# Mutating a nanobody against a DUF3052 protein

The target was a DUF3052 domain-containing protein from Actinomycetota, and the site was a helix and the strand beside it.

Target sequence: MSVISKLQIKPGQSVVVLGKPDDVQLEIEAAGDAAAADAVLAFVTTSGDLLGTDAQAALAAARRDALAWVAYPKGGKLGTDLNRDTLAAALSERGVRPVRQVAIDDTWSALRFRPGD

Starting nanobody (VHH): EVQLLESGGGEVQPGGSLRLSCAASGFTSSDYIMSWYRQAPGKQREWVSTIFPLGLTFYAESVKGRFTISRDNAKNTLYLQMSSLRAEDTAVYYCAKMPGKDAPLYTVNGADYWGQGTLVTVKP

Computed backbone of the complex, before any changes:
Amino acid sequence: MSVISKLQIKPGQSVVVLGKPDDVQLEIEAAGDAAAADAVLAFVTTSGDLLGTDAQAALAAARRDALAWVAYPKGGKLGTDLNRDTLAAALSERGVRPVRQVAIDDTWSALRFRPGD
Amino acid sequence: EVQLLESGGGEVQPGGSLRLSCAASGFTSSDYIMSWYRQAPGKQREWVSTIFPLGLTFYAESVKGRFTISRDNAKNTLYLQMSSLRAEDTAVYYCAKMPGKDAPLYTVNGADYWGQGTLVTVKP
């Protein structure tokens, strides 16, 4: 199953990808405005990155119930202080809730967020 | 080998309380997302509650305020405290170890491993 299919992105949907490292291979042409995109995928490396504009764009997408994904390094790779559980807890404090986890590649996983209650 | 063993089910009057337990073995349950599901006669299995390793919890709307999920890490045991029980809570309750990827975290569609279930009957 392709990464795009795992991310639940359908043909014709607009996708904005933020903060993606050059060595991550996605068959997605990232274009457009994150505020209007059908899907936003933000790559974060550390908990400090959750305060940045890329994470904020993903949170805004989650709040409007677009396809909102936050990718983070697996297994402490890249010096991350994040994992699935710390990311889920941190963003749940900010008005969204985690609903799905997928692997992007050997280094990166992603959580999908939807509006919290 | 992963094993989940539920207990604590039984018959109870409406408005009553029960505490369900799920003894986990073959893995450290506090490292994993764990859930309770239930299946009423003739219905699909439905999600009830989820707990994350760091203690973040979520509940189905139908049980919010009445059910509390918790765990005892020293005993490797998951709990579901049920109160204000109603007839519609009658079901077999299942403990579940949730998958690590490519699946919903706490929706209808699935867990890696299930227990055999414990029956809760709320009398009319």

All structures and binding outcomes here were computed, and none was measured. Numbering runs sequentially along each chain, without an antibody scheme. Every mutation was in the binder, and each design was built on and compared with the incumbent, the best design up to that point.

At the start, Ile33 in CDR1 rested against target Arg84. CDR2 laid a row of hydrophobic side chains over the target helix from Asp85 to Ser92 and onto the strand at Arg97 and Pro98. CDR3 followed that strand, with its Asp102 and Leu105 making backbone hydrogen bonds to target Gln101 and Val99, respectively.

## CDR2 and CDR3 across the helix and strand

Y32F/F58N/D102L was predicted to bind far worse. Binder Tyr32 had no stable contact, but Phe58 had covered target Arg97 and Pro98, and binder Asp102 had formed a salt bridge with target Lys6. The mutant could not be placed reliably, and this design alone could not separate the three effects.

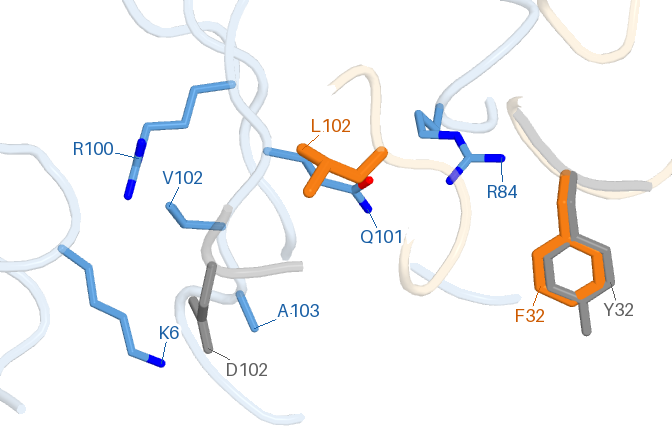
D102L and Y32F laid onto the incumbent's pose near target Lys6, Arg84 and Gln101, with old side chains gray, new ones orange and target residues blue. These views use one predicted model apiece and draw its polar contacts as dashes; a bond that most other predictions lack is treated as absent in the text.

L54N/L56V/L105Y also gave a large predicted loss. Binder Leu54 and Leu56 had lain on the helix, and Leu105 against target Pro98, Val99 and Arg100. No dependable pose emerged. Making one leucine polar, another shorter and the third bulkier could each have disturbed the packing.

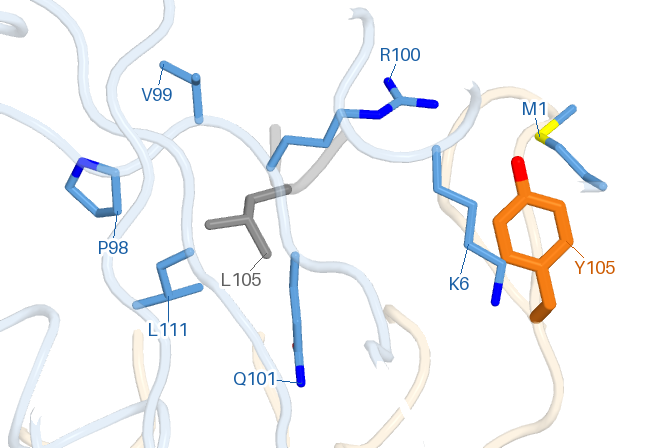
L105Y overlaid on the incumbent's pose, with target Pro98, Val99 and Arg100.

K101E was predicted to weaken binding sharply. Binder Lys101 had sat near another positive charge, target Lys74, so reversing it looked chemically favorable. Yet the mutant had no convincing position on the target, and the old contacts did not explain why.

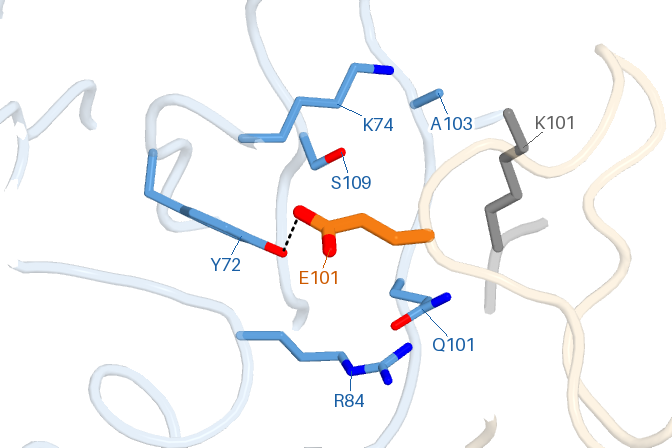
K101E with target Lys74, Gln101, Ala103 and Ser109.

D102L alone was expected to hurt badly. Leucine could not reproduce the salt bridge from binder Asp102 to target Lys6, a plausible cause, although the new pose was too uncertain to inspect. This mutation may have been enough to account for the first design's loss.

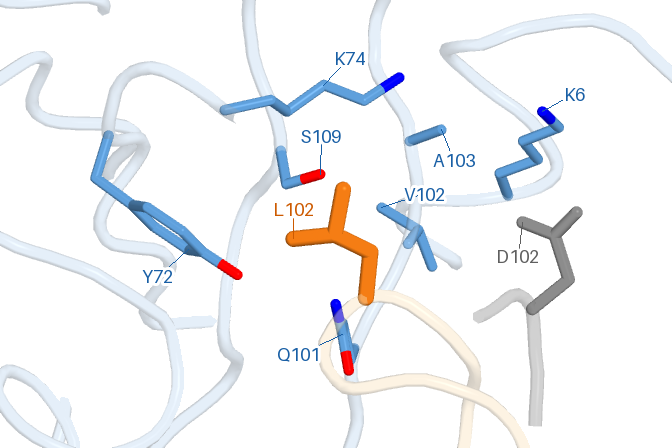
D102L superimposed on the incumbent's pose, with target Lys6, Gln101 and Ala103.

With A103I, predicted affinity decreased steeply. Binder Ala103 had only grazed target Arg100 and Gln101, and the mutant's placement was unresolved. A bulky, beta-branched side chain may have been hard to fit where CDR3 ran so close to the strand.

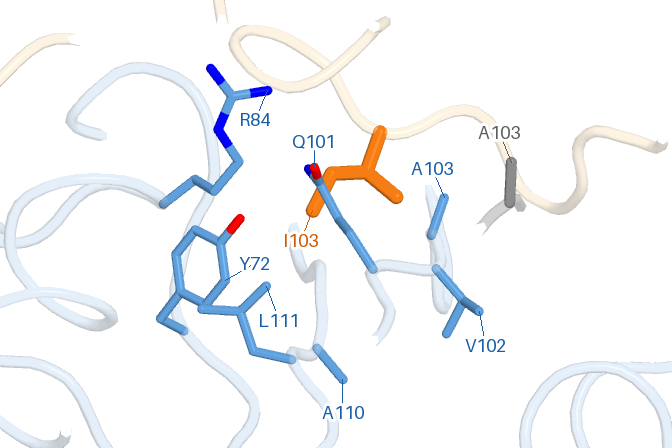
A103I laid onto the incumbent's pose, with target Arg84, Gln101 and Val102.

F58Y was predicted to bind much worse. It added only a hydroxyl to the ring that had rested on target Arg97 and Pro98. That group may have crowded the patch or been buried without a partner, but there was no trustworthy pose to check. The starting design remained the incumbent.

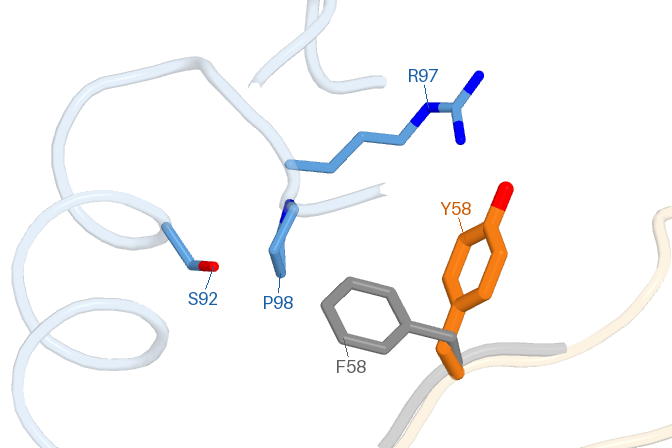
F58Y overlaid on the incumbent's pose beside target Ser92, Arg97 and Pro98.

## The target's lysines and the binder's periphery

S29F/K101E was predicted to strengthen binding greatly and became the incumbent. Where binder Lys101 had faced a like charge, Glu101 formed a salt bridge with target Lys74, touched target Ala103 and hydrogen-bonded to target Ser109. The backbone of binder Asp31 gained a hydrogen bond to target Arg84, while binder Leu54 lost contact with target Thr86.

The charge pair could not be the whole explanation, because K101E alone had been a large predicted loss. S29F made the difference between those two designs, though neither residue at binder position 29 steadily touched the target. It may have influenced the shape of CDR1, but it was never tried without Glu101.

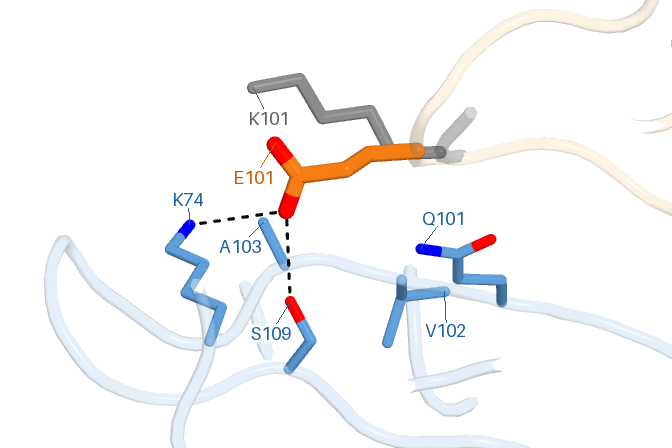
K101E with target Lys74, Ala103 and Ser109.

T57A left predicted binding about the same and was not kept. Neither threonine nor alanine held a contact with the target, which suggested that this CDR2 side chain mattered little despite sitting between two interface residues.

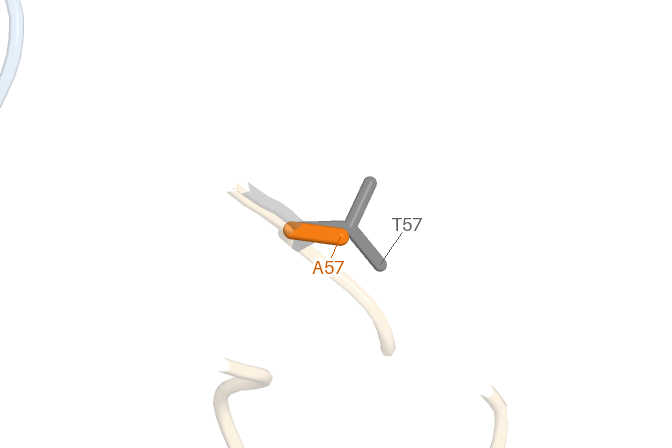
T57A, with no target residue near enough to draw.

L56F/E101S was predicted to bind worse. Binder Phe56 kept leucine's contacts with target Ala88 and Ser92 and added Ala89. Binder Ser101 hydrogen-bonded to the backbone of target Ala103 but gave up the links to target Lys74 and Ser109. Elsewhere, binder Leu54 gained a backbone hydrogen bond to target Asp85, and binder Phe52 came off target Pro98. The missing salt bridge was a plausible cost, though the larger ring could also have unsettled CDR2.

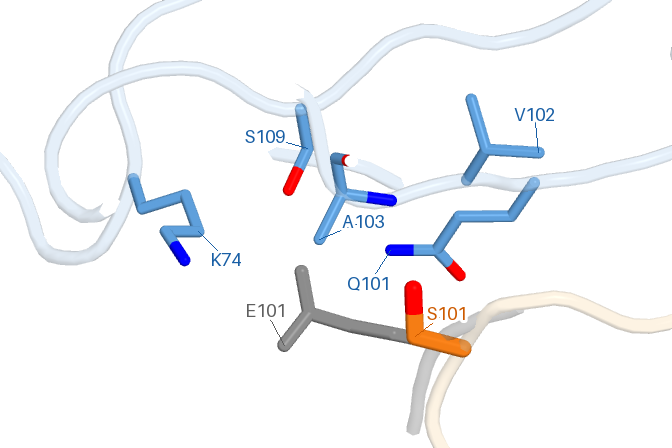
E101S beside target Lys74, Ala103 and Ser109.

D102H brought a large predicted loss. Binder Asp102 had paired with target Lys6 and hydrogen-bonded to the target backbone at Gln101 and Ala103. Histidine instead leaned on target Lys74, and the pose shifted. Binder Glu101 left target Lys74, Ala103 and Ser109 for Asn83 and Arg84. One mutation thus removed both CDR3 salt bridges, suggesting that the aspartate helped hold the loop in register.

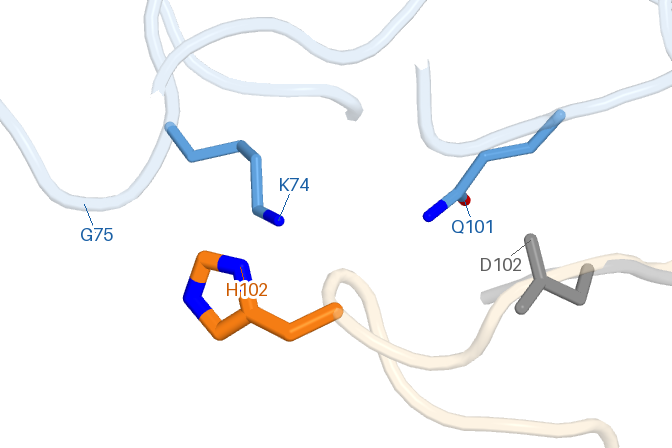
D102H with target Lys74, Gly75 and Gln101, the old binder laid onto the new pose.

With N109E, predicted affinity increased, and this design became the incumbent. Neither residue at binder position 109 made a lasting target contact. The backbone of binder Pro99 gained a hydrogen bond to target Gln101, while binder Glu101 lost its contacts with target Ala103 and Ser109 but kept its salt bridge. Extra negative charge might have suited a site rich in lysine and arginine, but the contacts gave no clear explanation.

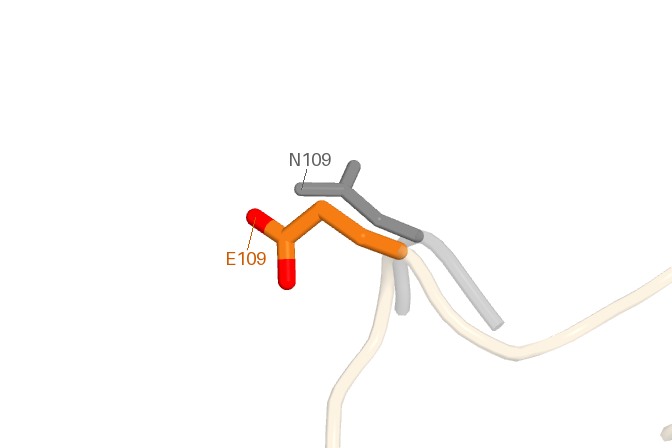
N109E, with no target residue within drawing range.

## Backbone pairing and the packing around it

G100S/D102M was expected to hurt greatly. The incumbent's Gly100 had made a backbone hydrogen bond to target Arg84, whereas Ser100 made one to target Gln101. Binder Met102 retained the backbone pairing with target Gln101 and lay against target Lys6, but could form no salt bridge. This fitted the leucine and histidine results, which pointed to a need for the carboxylate, although replacing the glycine may also have contributed.

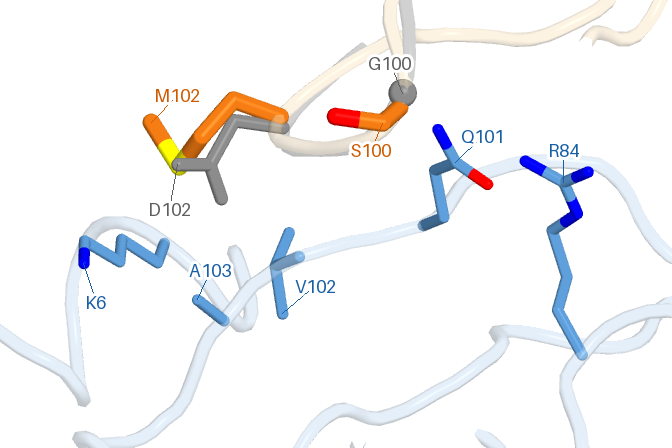
D102M and G100S with target Lys6, Arg84 and Gln101.

I33S/F58Y/L105H was predicted to bind far worse. Binder Ile33 had contacted target Arg84, binder Phe58 had covered target Arg97 and Pro98, and binder Leu105 had lain along target Pro98, Val99 and Gln101. All three became more polar, and no reliable complex resulted. Since F58Y had already been a large predicted loss alone, little could be concluded about the other two.

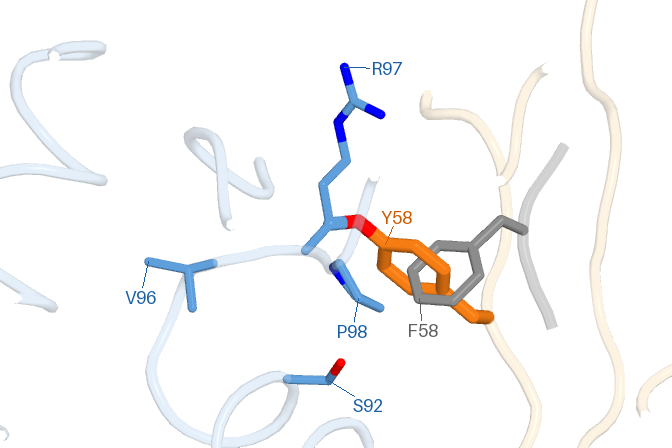
F58Y with target Ser92, Val96, Arg97 and Pro98.

I33Q/G100Y/Y106M was predicted to weaken binding. Binder Tyr106 had packed against target Pro98 and Val99 and hydrogen-bonded to that proline's backbone. Methionine, with neither ring nor hydroxyl, hardly reached the proline. Binder Gln33 only brushed target Arg84 and Gln101, while binder Tyr100 preserved glycine's backbone bond to target Arg84. CDR2 gained contacts with target Arg84, Asp85 and Ala89 but lost others with Ser92, Arg97 and Pro98. Looser packing on the strand was a reasonable explanation, though no single mutation could be blamed.

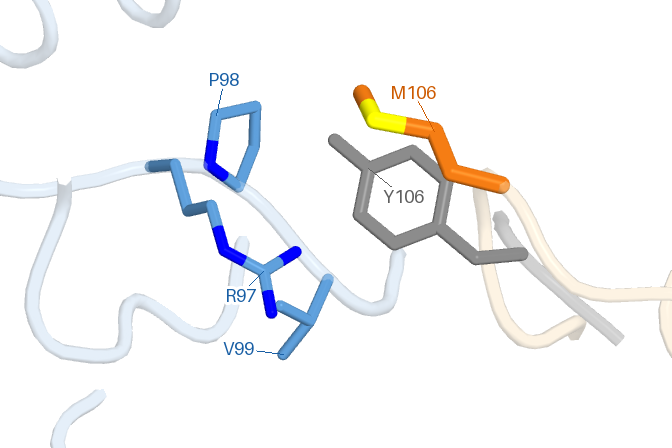
Y106M next to target Arg97, Pro98 and Val99.

P53G/T57A/A103S gave a predicted gain, and all three mutations were kept. Binder Pro53 had rested against target Asp85, whereas glycine, which has the backbone NH that proline lacks, hydrogen-bonded to it. Binder Ser103 kept the backbone pairing that the incumbent's alanine had with target Gln101 and added a side-chain hydrogen bond to the same residue. A small hydroxyl apparently fitted where isoleucine had not. Binder Phe52, Glu101 and Leu105 also picked up contacts with target Arg84, Ala103 and Arg100, respectively. T57A had been neutral earlier, so P53G and A103S were the likelier contributors, but neither was isolated.

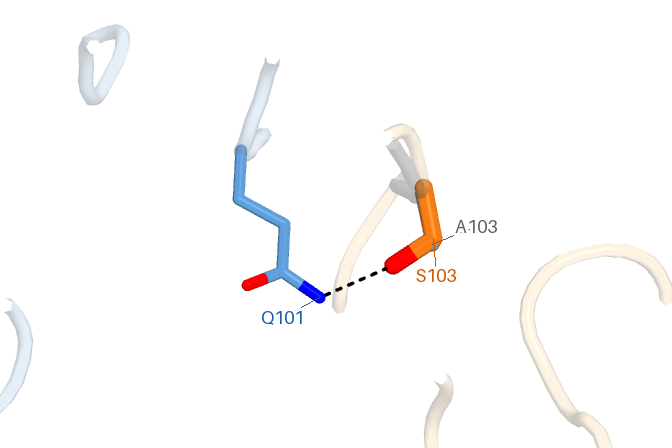
A103S beside target Gln101.

## The interface as a whole

The best design overall carried S29F/P53G/T57A/K101E/A103S/N109E and was predicted to bind far better than the start. Its interface was modelled with confidence and also included a salt bridge from binder Lys64, in the framework, to target Asp117.

Final sequence: EVQLLESGGGEVQPGGSLRLSCAASGFTFSDYIMSWYRQAPGKQREWVSTIFGLGLAFYAESVKGRFTISRDNAKNTLYLQMSSLRAEDTAVYYCAKMPGEDSPLYTVEGADYWGQGTLVTVKP

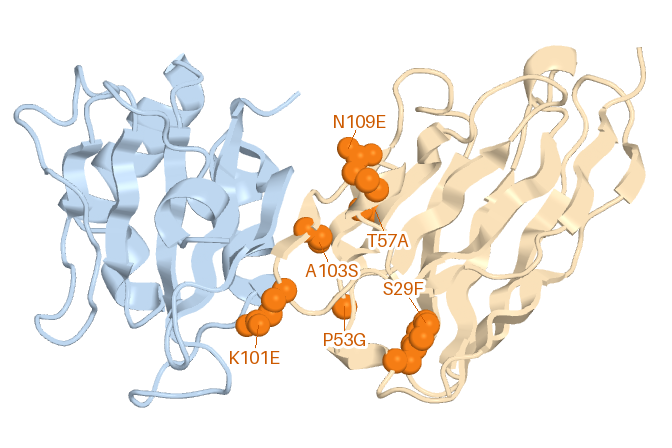
The whole final complex, with the target pale blue, the binder pale orange and side chains that differ from the start shown as orange spheres.

The predictions favored an acidic CDR3 paired with the target strand through its backbone. The clearest requirement was binder Asp102 facing target Lys6, since every design that replaced it was a large predicted loss. Binder Glu101 complemented target Lys74, but was favored only alongside binder Phe29. That residue and binder Glu109 appeared to help without steady contacts. Binder position 103 suited a small side chain, with serine able to bond to target Gln101.

Around that polar center, the favored designs kept binder Phe58, Leu105 and Tyr106 packed about target Pro98, and binder Ile33, Phe52, Leu54 and Leu56 against the helix. Of these, only Phe58 was mutated alone, so support for the rest was weaker. Binder position 53 accepted glycine, and position 57 tolerated alanine. The predictions argued against removing the binder's charge at 102, putting a bulky branched residue at 103 or adding a hydroxyl at 58, and against making several of its hydrophobic contacts polar at once.